# A nanobody against the head decoration protein

An asparagine in a loop of the head decoration protein stands out at this binding site: four residues of the starting nanobody form hydrogen bonds with it. All structures and binding outcomes here are computed, and none has been measured.

Target sequence: MKDYGKAENINFLASSKYVSYTYQISDEDVTANEQGRKIVKAGTPYPANDATAIGIVFTDTDVTQGPQPGAVLVDAWILEARLPVALAAAAKTSLAAKSDIKFKQNV

Starting nanobody: QLQLVESGGGLVQAGGSLRLSCTASGSAFSIGWFRQGPGKEREFVAYIRIKSGTTYYADSVKGRFTISRDNAKNTLYLQMNSLKSEDTAVYYCAAQLGRYEDFDVWGKGTRVTVSS

A model of the two together, with the target as the first chain:
Amino acid sequence: MKDYGKAENINFLASSKYVSYTYQISDEDVTANEQGRKIVKAGTPYPANDATAIGIVFTDTDVTQGPQPGAVLVDAWILEARLPVALAAAAKTSLAAKSDIKFKQNV
Amino acid sequence: QLQLVESGGGLVQAGGSLRLSCTASGSAFSIGWFRQGPGKEREFVAYIRIKSGTTYYADSVKGRFTISRDNAKNTLYLQMNSLKSEDTAVYYCAAQLGRYEDFDVWGKGTRVTVSS
Repeated sequence: MKDYGKAENINFLASSKYVSYTYQISDEDVTANEQGRKIVKAGTPYPANDATAIGIVFTDTDVTQGPQPGAVLVDAWILEARLPVALAAAAKTSLAAKSDIKFKQNV
Repeated sequence: QLQLVESGGGLVQAGGSLRLSCTASGSAFSIGWFRQGPGKEREFVAYIRIKSGTTYYADSVKGRFTISRDNAKNTLYLQMNSLKSEDTAVYYCAAQLGRYEDFDVWGKGTRVTVSS
């Protein structure tokens, strides 16, 4: 059973080499969970799962009280099968054009 | 919950135009169009962020296709001009319900055939 903020969210990194920057993580259009918390999960595209993606959220970020600073990966090898949310095709294309995120098969 | 119903597909000559419609039964973060041609993988065509009205296009359709929305009818349109045989596909309307979700809501699709 997995939990928010546990190491398995980091387990989507295929290599210990990465670059991240701090960005403002928006609470807009984020659904609250069973506990009433708005959690932007590690492994989701930033700033949205669409053609605007420029990176991958590195750590679970609680935005229940509004936007919060959070780490966003901009250069990393990612095990796509381990991500908690399926990447939209437009987001993958955007990441390839706008970031140094690379995807590796988890086999 | 959210339902998407496409219409407007058909047979059209190369160089011609066609307008697809997608009627939504509710709200979404983004609604847009994908297509799947014969023997090909499904590909992104265009979508619109509902709140901002900002549009995004695949490079293969820029300058030829225009996405627009009629808020009063809760209807999304794809105006397809200068059609080519490679535009032949089943066109799907699809929606993202939230900022970080995939396009998880899909219509049944409408077929567009471009004859040479």

Numbering is sequential along each chain and follows no antibody scheme. The asparagine is target Asn49, and the site also includes acidic Glu28, Asp29 and Asp50, a largely nonpolar patch around Val40 and Pro47, and an alanine-rich stretch from Ala86 to Ala90. Each variant is compared with the parent sequence, the best design so far.

## Beside target Asp50

Following R49N, the binder is predicted to bind the target more strongly. Binder Arg49 forms a salt bridge with target Asp50 and a hydrogen bond with Thr52, whereas asparagine only grazes Asp50. Elsewhere, binder Tyr47 and Tyr56 reach target Ala90 and binder Arg99 pairs with target Asp29, although some other contacts lapse. The shorter side chain may let its neighbours settle better. R49N enters the parent sequence.

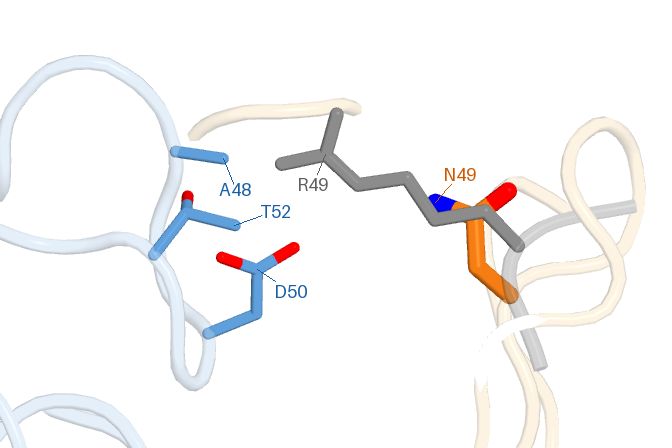
R49N is shown with the old side chain in gray, the new one in orange, and target Ala48, Asp50 and Thr52 in blue. Each close-up shows one of several predicted models, with close polar atoms joined by dashes; the text counts only contacts that most of the models share.

## The binder's CDR3 loop

I'd call Y100T a heavy loser for predicted binding. Binder Tyr100 lies across target Val30, Val40, Thr44, Pro45, Pro47 and Ala48, and hydrogen-bonds to the Pro47 backbone. With threonine, no reliable binding arrangement emerges, probably because so short a side chain cannot cover this patch.

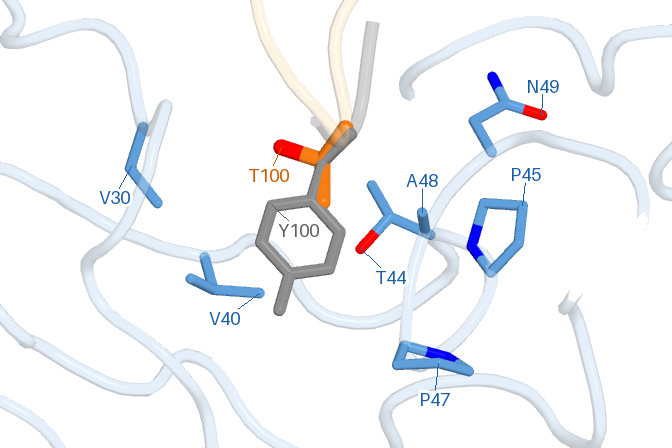
Y100T is overlaid on the parent's pose, with target Val30, Val40, Thr44, Pro45 and Pro47.

When introduced into this binder, D102P severely impairs predicted binding. Binder Asp102 rests against target Ala86, but the proline variant cannot be placed with confidence. Proline restricts the backbone and lacks an amide hydrogen, so it may distort the loop.

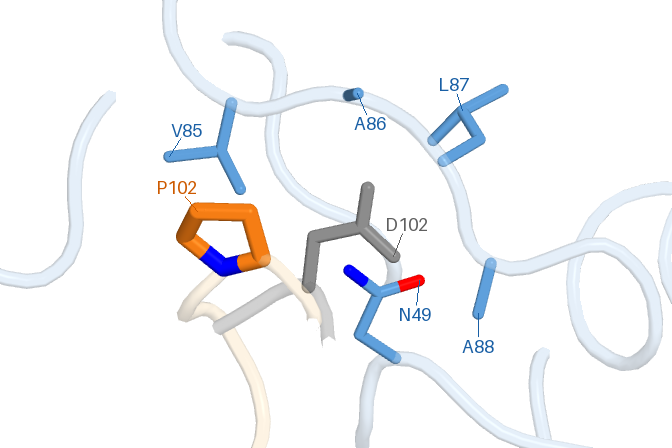
D102P is overlaid on the parent's pose, near target Asn49 and Val85 through Ala88.

## The acidic loops

Predicted binding verdict on N49H in the binder: much worse. Histidine turns asparagine's glancing contact with target Asp50 into a hydrogen bond, and binder Tyr56 trades target Ala90 for Thr52. Both arginine and histidine engage Asp50 yet fare worse than asparagine, suggesting that compactness matters more here than a direct bond.

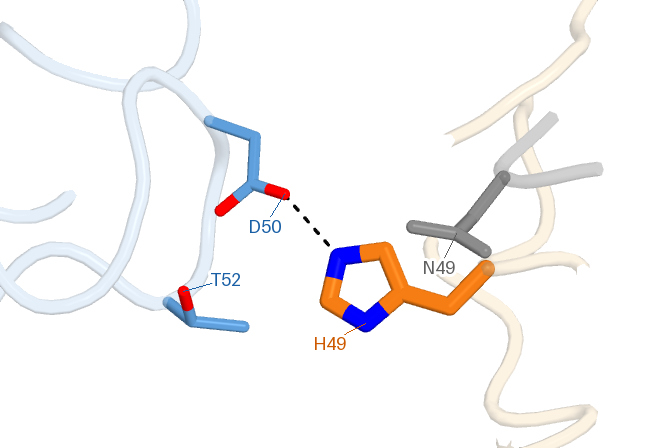
N49H appears beside target Asp50 and Thr52.

Carrying F29K, the binder is expected to attach less firmly. Binder Phe29 sits against target Asp29 and Ala48. Lysine keeps the Asp29 contact and forms a salt bridge with Asp50, but leaves Ala48, while binder Arg99 loses its bridge to target Asp29. The new charge pair apparently cannot repay these losses.

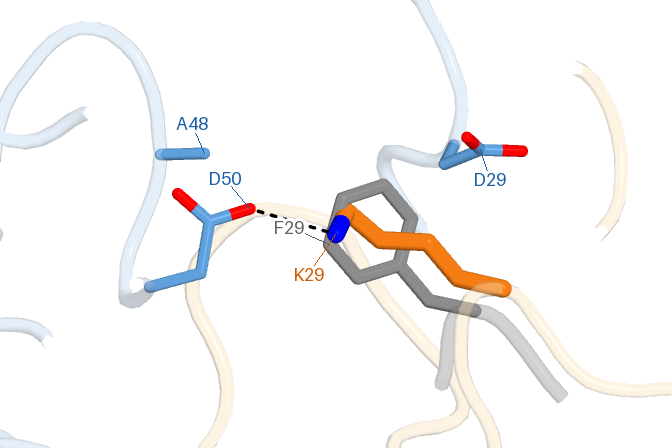
F29K is drawn with target Asp29, Ala48 and Asp50.

## Along CDR3

Think of Y100Q as a downgrade to modelled binding. Glutamine hydrogen-bonds to the backbone of target Ile39 and Lys41, but retains only Thr44 from the tyrosine's broad footprint. As with threonine, the likely cost is the lost ring over the valines and prolines.

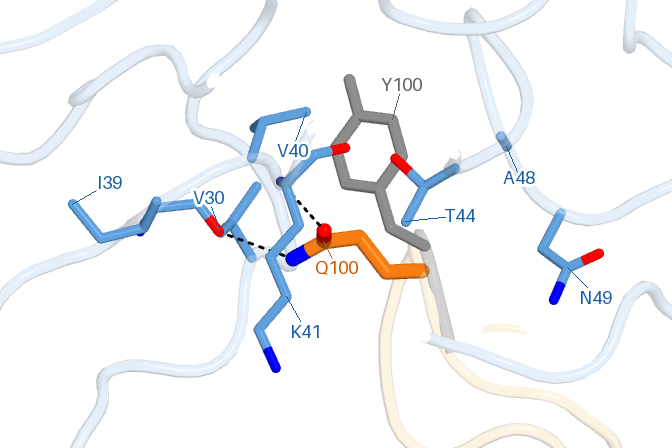
Y100Q sits among target Val30, Ile39, Val40, Lys41 and Thr44.

Following E101G, the binder is predicted to bind more weakly. The backbone hydrogen bond to target Asn49 survives, so the contacts do not explain the drop. Losing the negative charge may matter, as may glycine's flexibility.

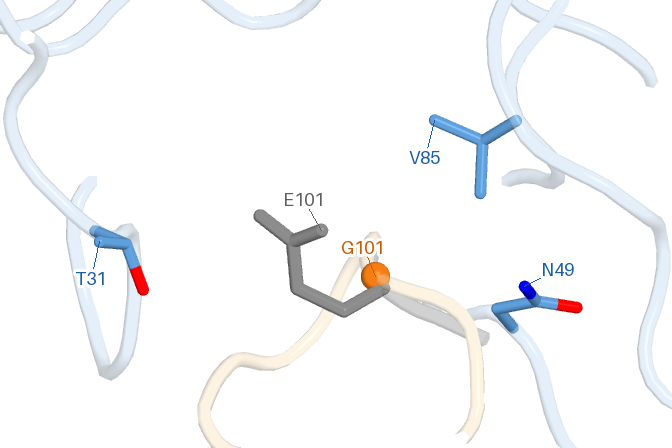
E101G is shown with target Thr31, Asn49 and Val85.

I'd call F103H a loser for computed binding. Binder Phe103 presses against target Ala88, which histidine hardly reaches. A smaller, more polar ring is plausibly a poorer partner for alanine's methyl group.

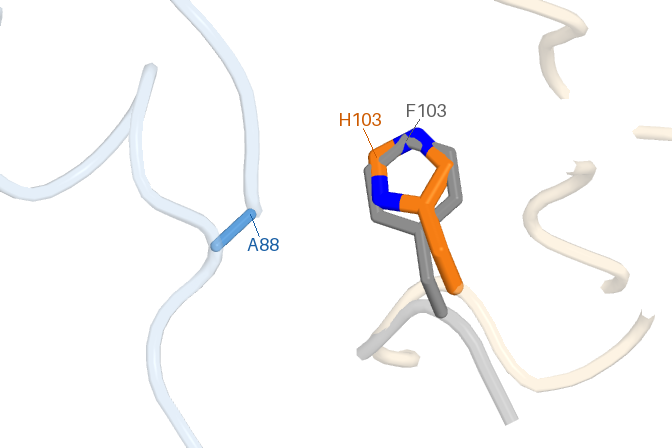
F103H appears next to target Ala88.

When introduced into this binder, E101S impairs predicted binding. Serine, like glutamate, bonds through its backbone to target Asn49. Since serine is less flexible than glycine, the missing glutamate side chain looks like the common cause.

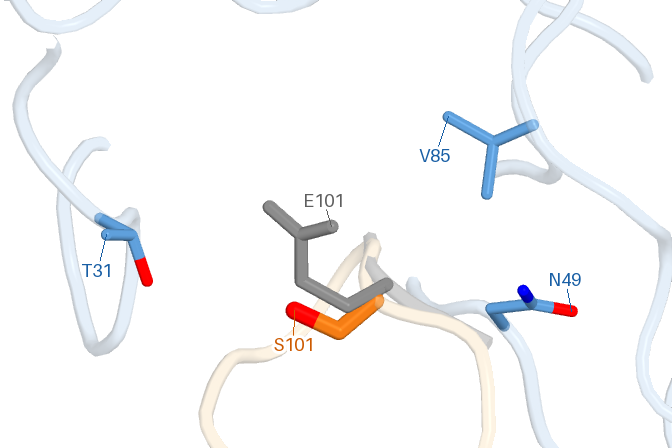
E101S is drawn near target Thr31, Asn49 and Val85.

Computed binding verdict on E101Q: worsened. Glutamine keeps the backbone bond to target Asn49 and even adds a hydrogen bond to Thr31. It is about glutamate's size but neutral, which points to a role for the charge, although no salt bridge is seen.

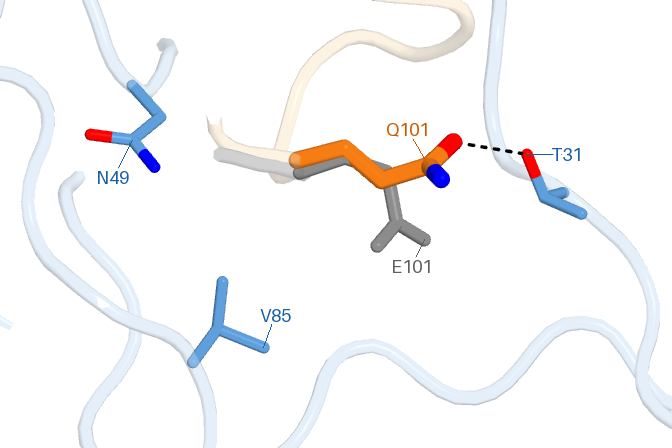
E101Q appears with target Thr31, Asn49 and Val85.

## Charged positions around the interface

Carrying D104E, the binder is expected to hold the target less firmly. Neither aspartate nor the longer glutamate makes lasting contact with the target, so the interface offers no explanation.

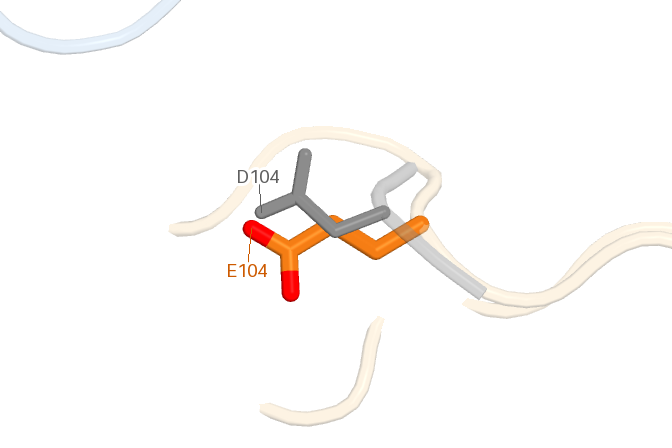
D104E is shown with no target residue close enough to draw.

Think of K51R as a step down in predicted binding. Lysine and arginine both form a salt bridge with target Asp29. The broader guanidinium group may fit less well, but the contacts do not distinguish them.

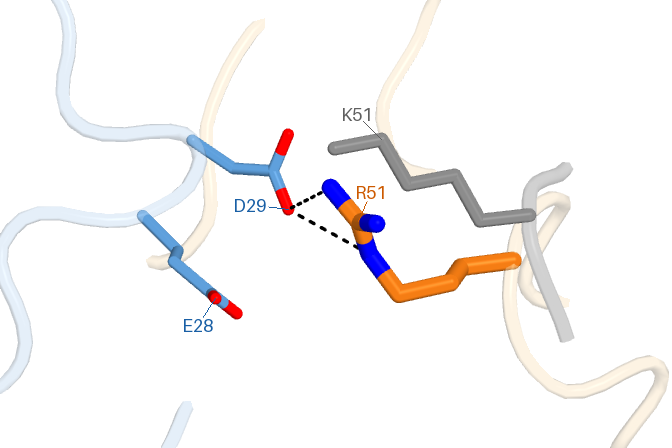
K51R is drawn beside target Glu28 and Asp29.

## The alanine-rich stretch and its surroundings

Following D102F, the binder is predicted to bind more strongly. Binder Asp102 touches only target Ala86, while phenylalanine spreads over Ala86, Leu87 and Ala88. A nonpolar ring probably suits this surface better than a carboxylate, which is costly to withdraw from water. The gain comes despite some lost packing, including that of binder Phe103 against target Ala88. D102F joins R49N in the parent sequence.

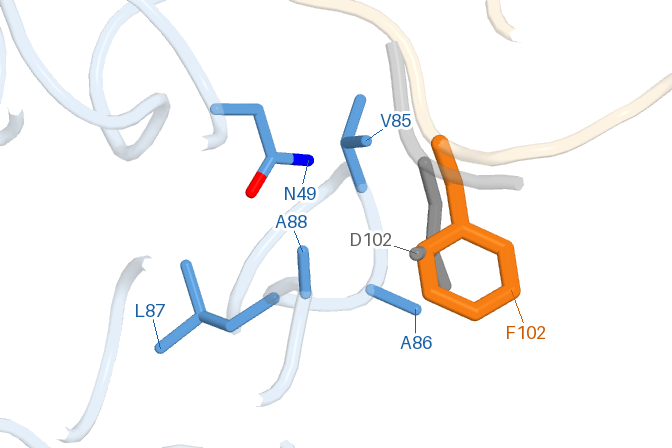
D102F appears with target Asn49 and Val85 through Ala88.

I'd call E101T a major loss for predicted binding. In this parent, binder Glu101 hydrogen-bonds to target Thr31 and keeps its backbone bond to Asn49. The threonine variant yields no dependable placement. The charge is again gone, and branching next to the backbone may also strain the loop.

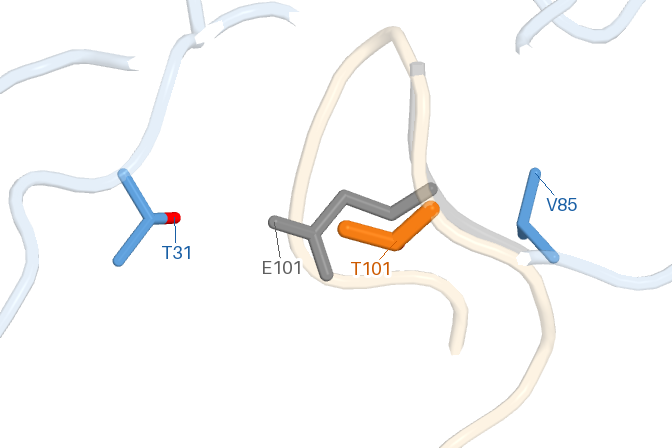
E101T is shown near target Thr31 and Val85.

When introduced into this binder, Y47M greatly impairs modelled binding. Binder Tyr47 leans on target Asp50 and Ala90 and hydrogen-bonds to the Ala51 backbone. With methionine, the binder's position becomes uncertain. A flexible chain lacking both ring and hydroxyl presumably cannot span the target's loop and helix in the same way.

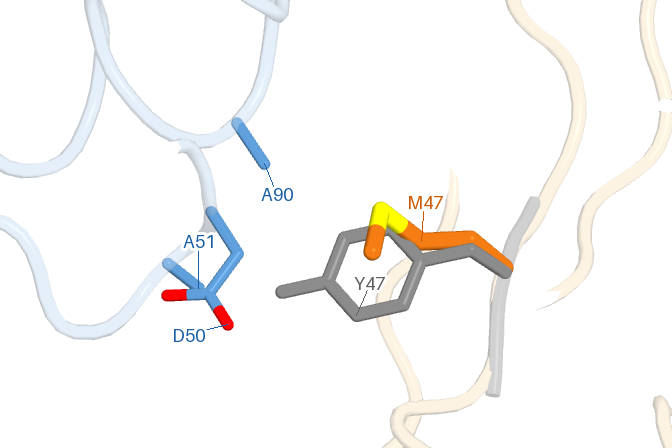
Y47M is overlaid on the parent's pose, with target Asp50, Ala51 and Ala90.

Predicted binding verdict on F102L: sharply worsened. Leucine touches target Ala86, Leu87 and Ala88, as phenylalanine does. However, binder Phe44 and Tyr56 lose target Ala89 and Ala90, and binder Arg99 loses its bridge to target Asp29, while contacts grow around target Pro47. The flat ring may seat the whole binder in a way that hydrophobicity alone does not.

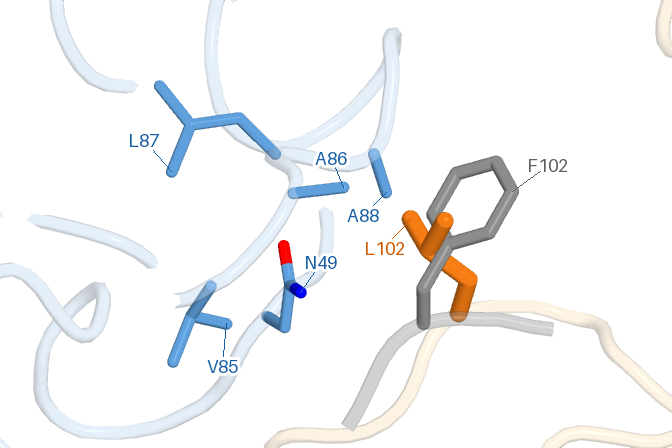
F102L is drawn with target Asn49 and Val85 through Ala88.

## The whole interface

The best design carries R49N and D102F. It is predicted to bind far better than the starting nanobody, and its interface is modelled with confidence.

Final nanobody: QLQLVESGGGLVQAGGSLRLSCTASGSAFSIGWFRQGPGKEREFVAYINIKSGTTYYADSVKGRFTISRDNAKNTLYLQMNSLKSEDTAVYYCAAQLGRYEFFDVWGKGTRVTVSS

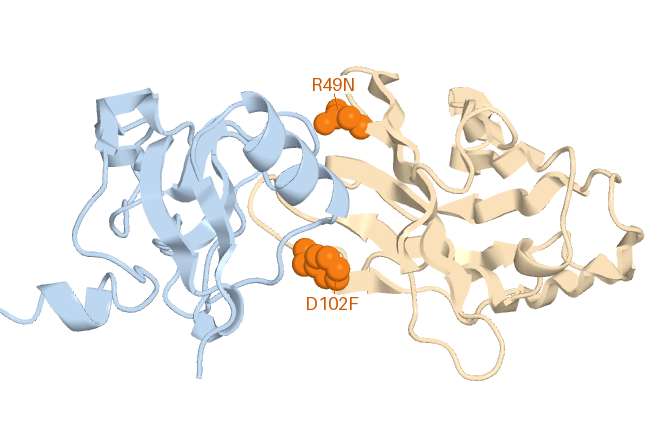
The final complex shows the target in pale blue and the binder in pale orange, with the R49N and D102F side chains as orange spheres.

The predictions favor aromatic side chains on this target's nonpolar surfaces: binder Tyr100 over the valine and proline patch, Phe102 along target Ala86 to Ala88, binder Tyr47 between target Asp50 and Ala90, and binder Phe29 against target Ala48. Phenylalanine is also preferred to histidine at binder position 103, a comparison made only before D102F.

On the polar side, they favor a compact asparagine at binder position 49, lysine at 51 facing target Asp29, and glutamate at binder position 101. Binder Arg99 pairs with target Glu28 and Asp29 and, like binder Gln96, bonds to the backbone of target Asn49, though no variant tests either residue.

The predictions argue against replacing the interface rings with smaller or more polar groups, neutralizing binder Glu101, or placing proline at 102. Even conservative replacements such as K51R and D104E carry a predicted cost, and an added hydrogen bond or salt bridge is not enough on its own to improve computed binding.